User: The target is bifunctional hydroxymethylpyrimidine kinase/phosphomethylpyrimidine kinase from an unclassified Burkholderia.

Target sequence: MPSNAPPIVLTFGLSDPTGGSGLQADLMTLASMGCHGVSVLTGYTVRDSAACDEVTGLDPDVVAAQARMLLEDMPVAAFKIGAATRAEVVSAIAEVVADYDGVPLVLAPDFTLDDEHVLDRKST

Starting nanobody: DVQLVESGGGLVQAGGSLGLSCAASGTISSSAVAGWYRQAPGKQREMVATSFTEKNTAYADSAKGRFTISRDNAKNTVYLQMNSLKPEDTAVYYCNYLQRGSSGSAVDYWGQGTQVTVSS

Predicted structure:
């Protein structure tokens, strides 16, 4: 028989205290789509609706630990990767999702690799 | 040190196909994030496709259903198959690898880009 339980979607992202973006908006959108959203905080913002005064990224190991705790507990049906504050966080996320081959993954429109880490001349 | 070499760009008619490839020299982690980006004149660079692993892939809405990223970790090569090309796909296409470097840093490799031009 088909399952009636909503699919679990794990979203990675920043906390936006206004609720207009980030994890708060993700969880509300997922609920409106009939999904059970679970979240991994990648960082937080100090902001209102007009401006953002501060963005603070979390330790990449803490981001990975949040994700692994959820993944070991529940059957996640999809990943959504939102804003990460820096490339180390993206790489930590990548290491986690590599262990869950075959789970679909969506990159949010605000996903970016942080070009402002001033790419020294490591590429040619 | 890693160098990326893109190939496969060129001029193609609307509705046509192109396959891009990007070979990396040097050591690339199997968990490195690989991707294809593009930049059209006067526009910001945008993600087209990303491969978190050989199987965990994601696409921009503009690419879904038409483009396929794939990756051969044994050859350190990432590919982008582009089908049903449209004039708005005209851009310089860049490959990218992102991997974890030393504590407190990230290592981000970009190719020099390959031009794709889609004529109507």

All structures and binding outcomes here are predictions, with no measurements behind them.

Numbering each chain sequentially, binder Asn56 in CDR2 grazes target Val97, Tyr100, Asp101, Val103 and Leu105, while Ser105 in CDR3 brushes target Glu88. What's the likely effect of N56L with S105Y?

Expert: Likely a loss in binding against the starting design, our reference. The variant has no reliable pose, so contacts cannot show which edit is responsible.

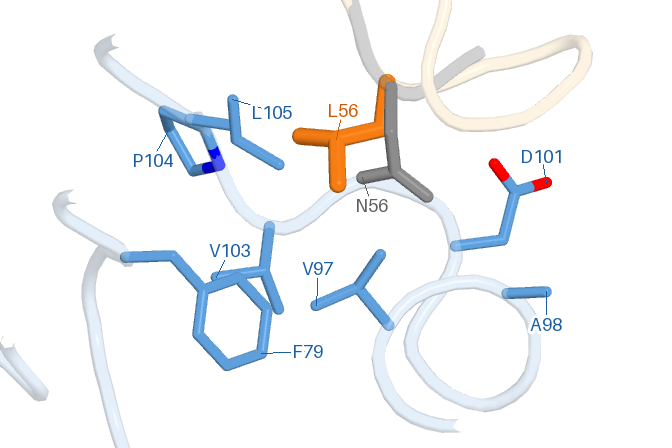
N56L overlaid on the reference pose, with the old side chain gray, the new orange, and target residues including Val97 and Leu105 blue. Throughout, dashed lines are the polar contacts of just the one model drawn; some don't hold up in repeat predictions, and the text doesn't count them.

User: Phe52 in CDR2 nestles against target Ile81, Ala94, Val97, Leu105 and Leu107. Would binding suffer with F52T?

Expert: Yes, predicted binding suffers. No dependable pose emerges, but threonine is probably too small and polar for this hydrophobic patch.

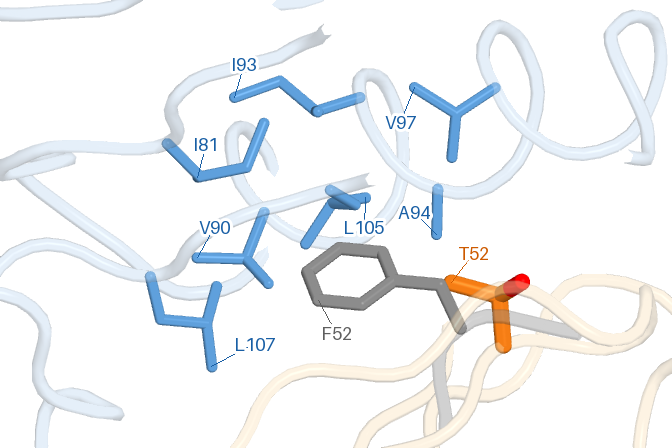
F52T overlaid on the reference pose, near target Ile81, Val97 and Leu107.

User: In CDR3, Leu98 touches target Ala87, Val90 and Leu113, while Arg100 forms a salt bridge with target Asp61 and touches Ser91. Evaluate L98M with R100D: better, worse or equivalent?

Expert: A worse predicted binder, with an uncertain pose. Aspartate may be repelled by the acidic surface, though the two edits' effects cannot be separated.

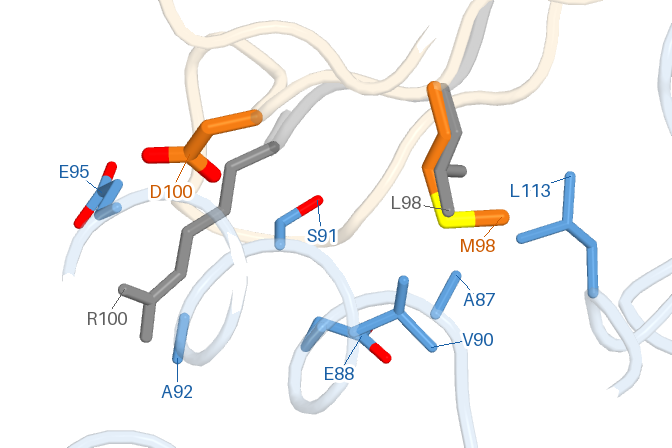
L98M and R100D overlaid on the reference pose, near target Val90 and Glu95.

User: Binder Arg100 pairs with target Asp61, whereas Asp108 in CDR3 has no lasting partner. What's the likely effect of R100G with D108F?

Expert: Likely a loss in binding, with no trustworthy pose. Removing the salt bridge is a plausible cause, but the phenylalanine could also contribute.

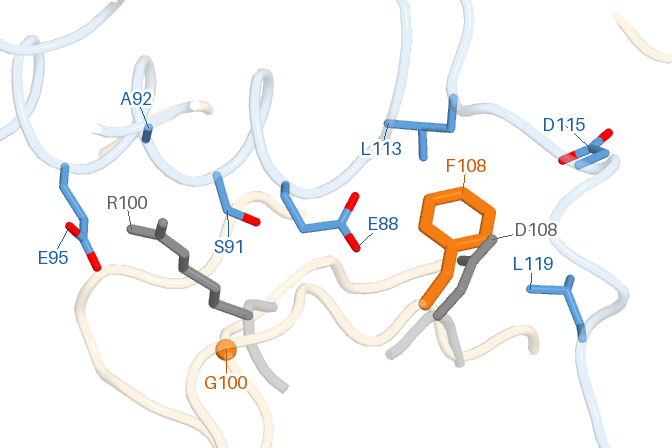
R100G and D108F overlaid on the reference pose, near target Glu95 and Asp115.

User: Ser31 in CDR1 touches target Glu95, and Ala58 in CDR2 touches target Leu107. Would binding suffer with S31Y and A58V?

Expert: Yes, binding is expected to suffer, and the pose is unresolved. Either larger side chain might crowd the interface.

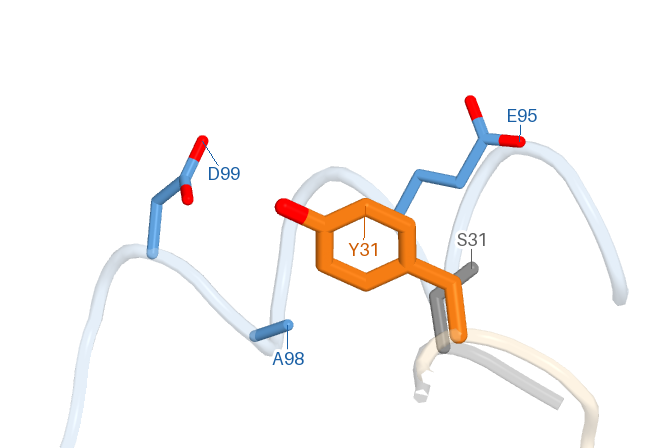
S31Y near target Glu95, Ala98 and Asp99.

User: Binder Asn56 only skims the target around Val97 and Asp101. Is N56Q better, worse or equivalent?

Expert: A better predicted binder, and the new reference. Gln56 hydrogen-bonds to the backbone of target Val97, Tyr100 and Val103, and rests against Val97 and Asp101. One extra methylene apparently lets the amide reach backbone groups where the helix gives way to a loop.

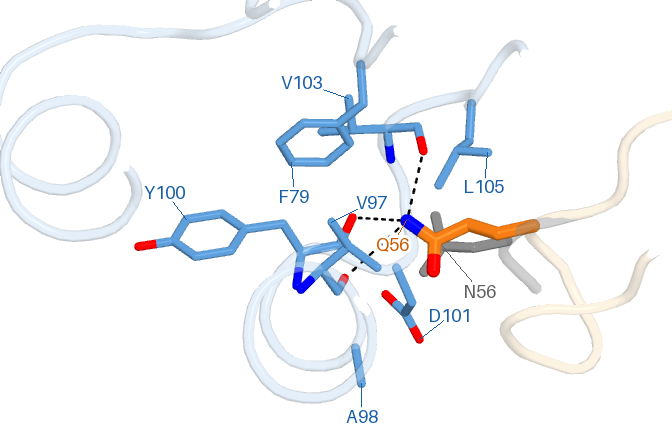
N56Q near target Val97, Tyr100 and Val103.

User: What's the likely effect of Q56V, replacing that backbone-bonding glutamine?

Expert: Likely a loss in binding. Val56 meets target Leu105 and Leu107, and the pose shifts. Binder Phe52 gains target Phe111, but binder Thr53 and Ala58 lose target Ala98 and Leu107, respectively. Hydrophobic contact seems a poor substitute for the hydrogen bonds.

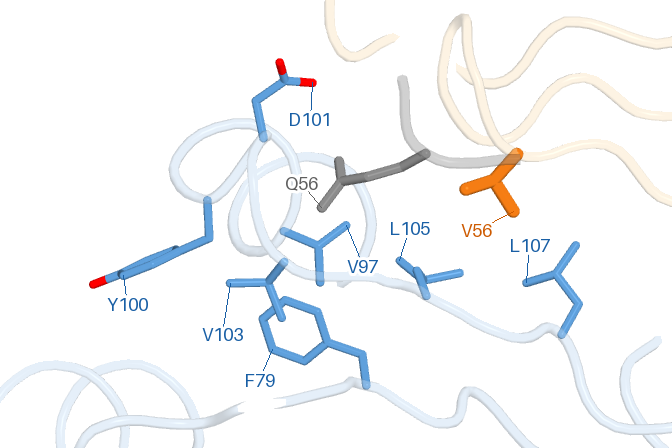
Q56V near target Val97, Leu105 and Leu107.

User: Thr50 in CDR2 rests on target Leu107. Would binding suffer with T50L?

Expert: No, predicted binding improves, and T50L joins N56Q in the reference. Leu50 touches both target Leu107 and Phe111, so a longer, nonpolar side chain probably covers this greasy surface better.

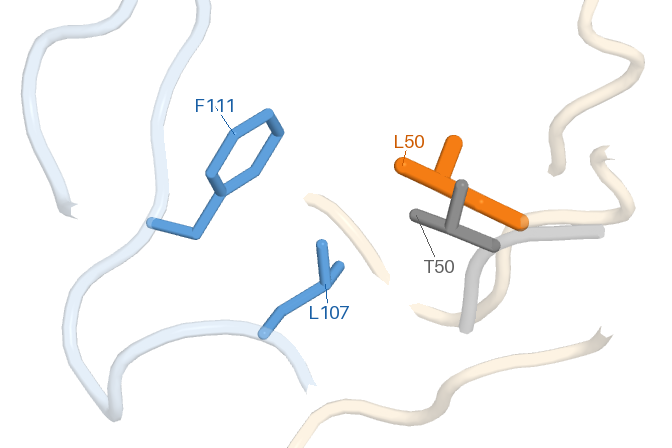
T50L beside target Leu107 and Phe111.

User: Binder Ala58 also contacts target Leu107. Evaluate A58Y: better, worse or equivalent?

Expert: A worse predicted binder. Tyr58 still touches only target Leu107. Binder Gln56 and Arg100 pick up target Leu105 and Ala92, respectively, but Gln56 loses its hydrogen bond to target Val97. The bulky ring may disturb the nearby glutamine.

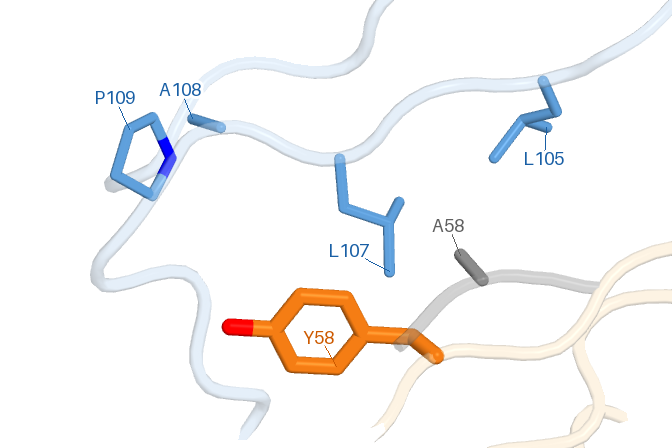
A58Y near target Leu107 and Pro109.

User: Binder Ser31 lies against target Glu95. What's the likely effect of S31L?

Expert: Likely no real change, so the reference keeps serine. Leu31 only brushes target Ala94, Glu95 and Ala98, apparently burying too little surface to matter.

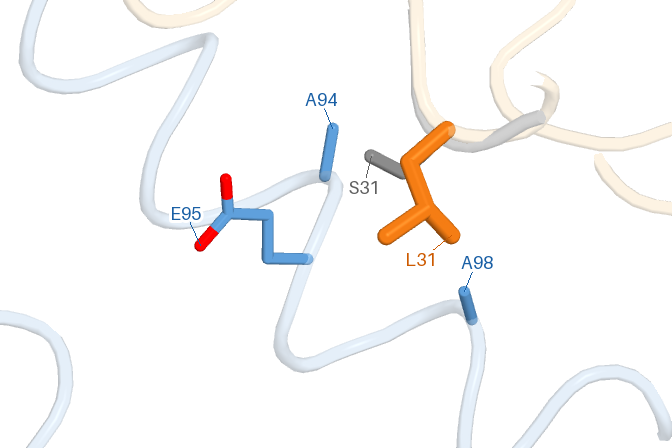
S31L near target Ala94, Glu95 and Ala98.

User: Binder Phe52 now contacts target Ile81, Val90, Ala94, Val97, Leu105 and Leu107. Would binding suffer with F52H?

Expert: Yes, predicted binding suffers badly, and no reliable pose emerges. Histidine keeps a ring, but a smaller, polar one that probably suits this nonpolar pocket poorly.

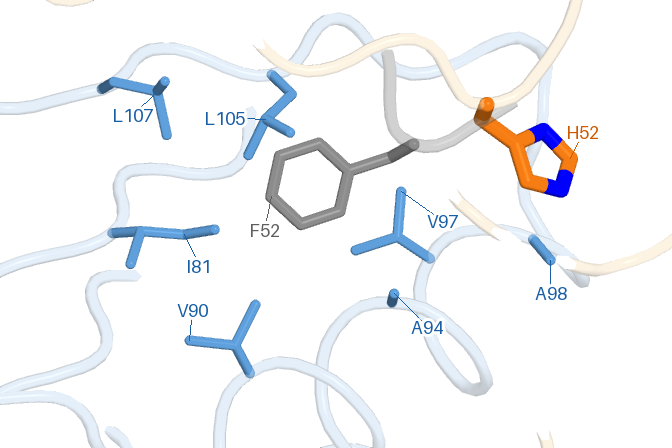
F52H among target Ile81, Val97 and Leu105.

User: Binder Arg100 now forms salt bridges with target Asp61 and Glu95 and leans on Ser91 and Glu95. Is R100Y better, worse or equivalent?

Expert: A far worse predicted binder, with no settled pose. Tyrosine lacks the positive charge that these carboxylates seem to favor.

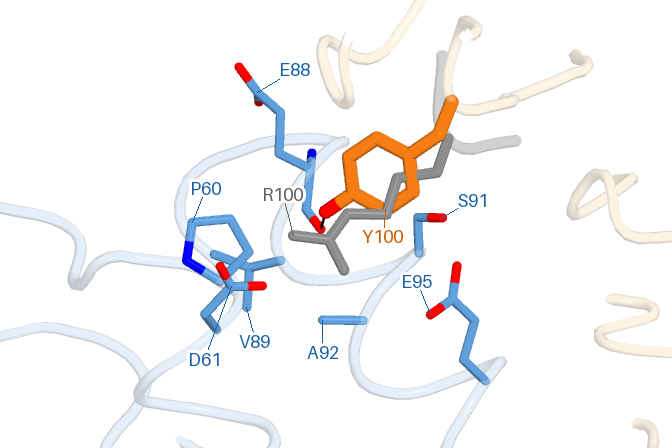
R100Y near target Asp61, Ser91 and Glu95.

User: Binder Phe52 occupies the hydrophobic pocket, and Ala106 in CDR3 touches target Ala87 and Glu88. What's the likely effect of F52W with A106H?

Expert: Likely a large loss in binding. Trp52 keeps every pocket contact except target Val90, His106 keeps both partners, and binder Arg100 gains target Ala92. These small changes neither explain the drop nor single out an edit.

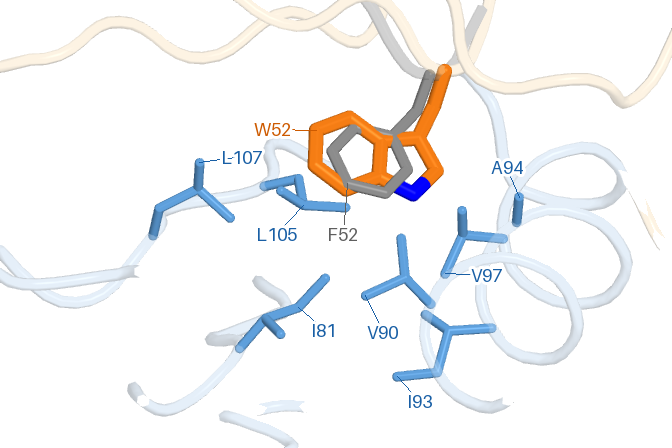
F52W among target Ile81, Val90 and Val97.

User: Would binding suffer with F52L alone, in that same pocket?

Expert: Yes, binding is expected to suffer. Leu52 reaches only target Ala94 and Leu105. Binder Gln56 and Leu98 lose target Asp101 and Val90, respectively, although binder Arg100 gains target Ala92. Leucine is hydrophobic but appears to underfill the pocket.

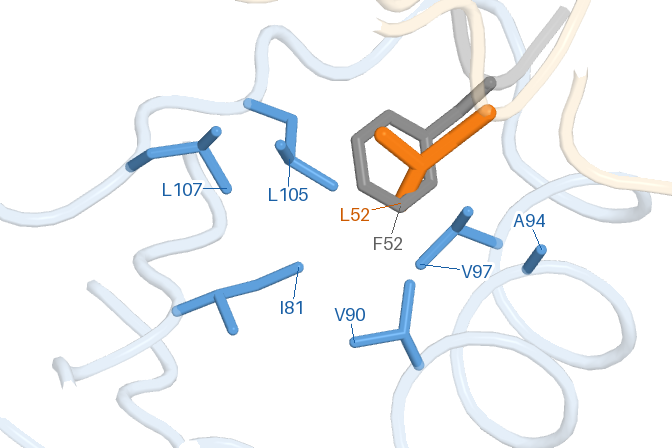
F52L near target Ala94 and Leu105.

User: Binder Gln56 bonds to the backbone of target Val97, Tyr100 and Val103. Evaluate Q56F: better, worse or equivalent?

Expert: A far worse predicted binder. Phe56 lies against target Val103, Pro104 and Leu105, and binder Phe52 loses target Val97. Binder Lys55 gains a salt bridge to target Asp101 and binder Arg100 reaches target Ala92, but these seemingly cannot replace the amide's hydrogen bonds.

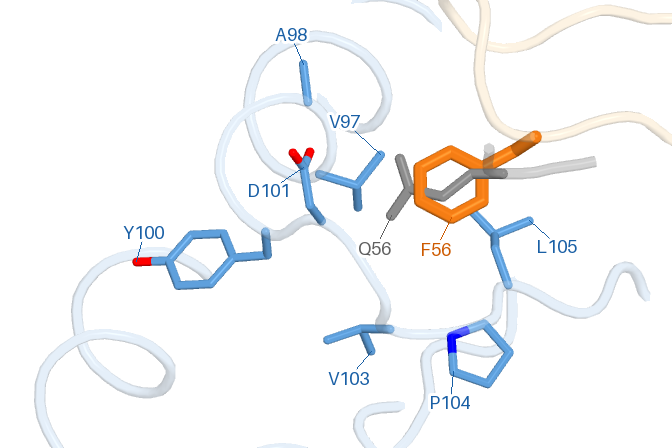
Q56F near target Val103, Pro104 and Leu105.

User: Binder Arg100 bridges target Asp61 and Glu95. What's the likely effect of R100L?

Expert: Likely a large loss in binding. Leu100 touches target Glu88, Ser91 and Glu95 without salt bridges. Binder Ala106 gains a backbone hydrogen bond to target Glu88, while binder Phe52 loses target Val90. The missing charge is the probable cause, consistent with the other replacements here.

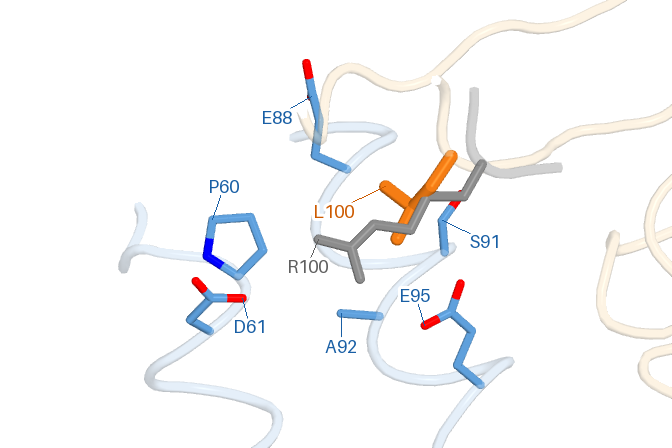
R100L near target Asp61, Glu88 and Glu95.

User: Binder Ser31 touches target Glu95, and binder Asp108 has no stable contact. Would binding suffer with S31T and D108I?

Expert: No, predicted binding improves, and both edits enter the reference. Thr31 still touches target Glu95, while Ile108 meets target Asp115 and pairs backbone to backbone with Lys122. In the binder framework, Asp1 forms a salt bridge with target Lys122, Gln3 touches target Thr124, and Leu4 makes a backbone hydrogen bond to it. Binder Arg100 loses target Ser91.

Removing a negative charge near target Asp115 may let the target's tail settle against the binder, but neither edit is tested alone.

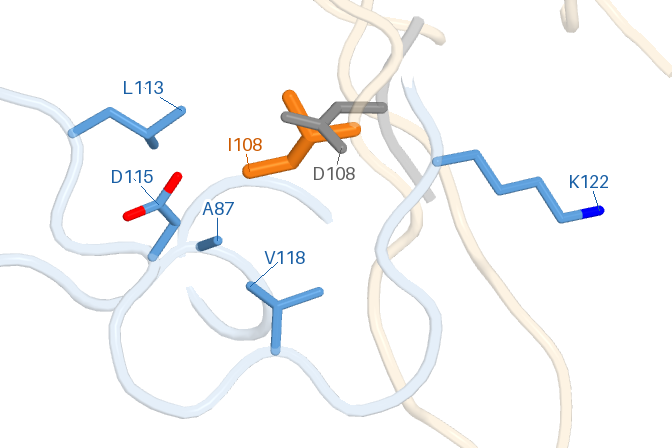
D108I near target Asp115, Val118 and Lys122.

User: Which design is best overall?

Expert: The one carrying S31T, T50L, N56Q and D108I: DVQLVESGGGLVQAGGSLGLSCAASGTISSTAVAGWYRQAPGKQREMVALSFTEKQTAYADSAKGRFTISRDNAKNTVYLQMNSLKPEDTAVYYCNYLQRGSSGSAVIYWGQGTQVTVSS

It is predicted to bind far better than the start, with moderate confidence in the modelled interface.

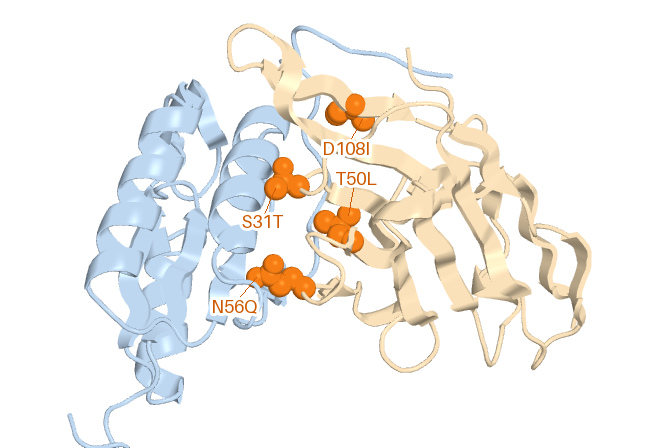
The final complex, with the target pale blue, the binder pale orange and the changed side chains as orange spheres.

User: What does this target want from a binder?

Expert: The predictions favor a hydrophobic center, with binder Phe52 filling the pocket around target Ile81, Val97 and Leu105, and binder Leu50 covering target Leu107 and Phe111. Beside it, they favor binder Gln56, whose amide reaches the target backbone, and a positive Arg100, paired in the final model with target Glu95. Binder Thr31 and Ile108 are favored as a pair, with CDR3 and the framework engaging the target's tail.

They argue against smaller or polar residues at binder position 52, hydrophobic replacements at 56, a bulky ring at 58, and losing the positive charge at 100.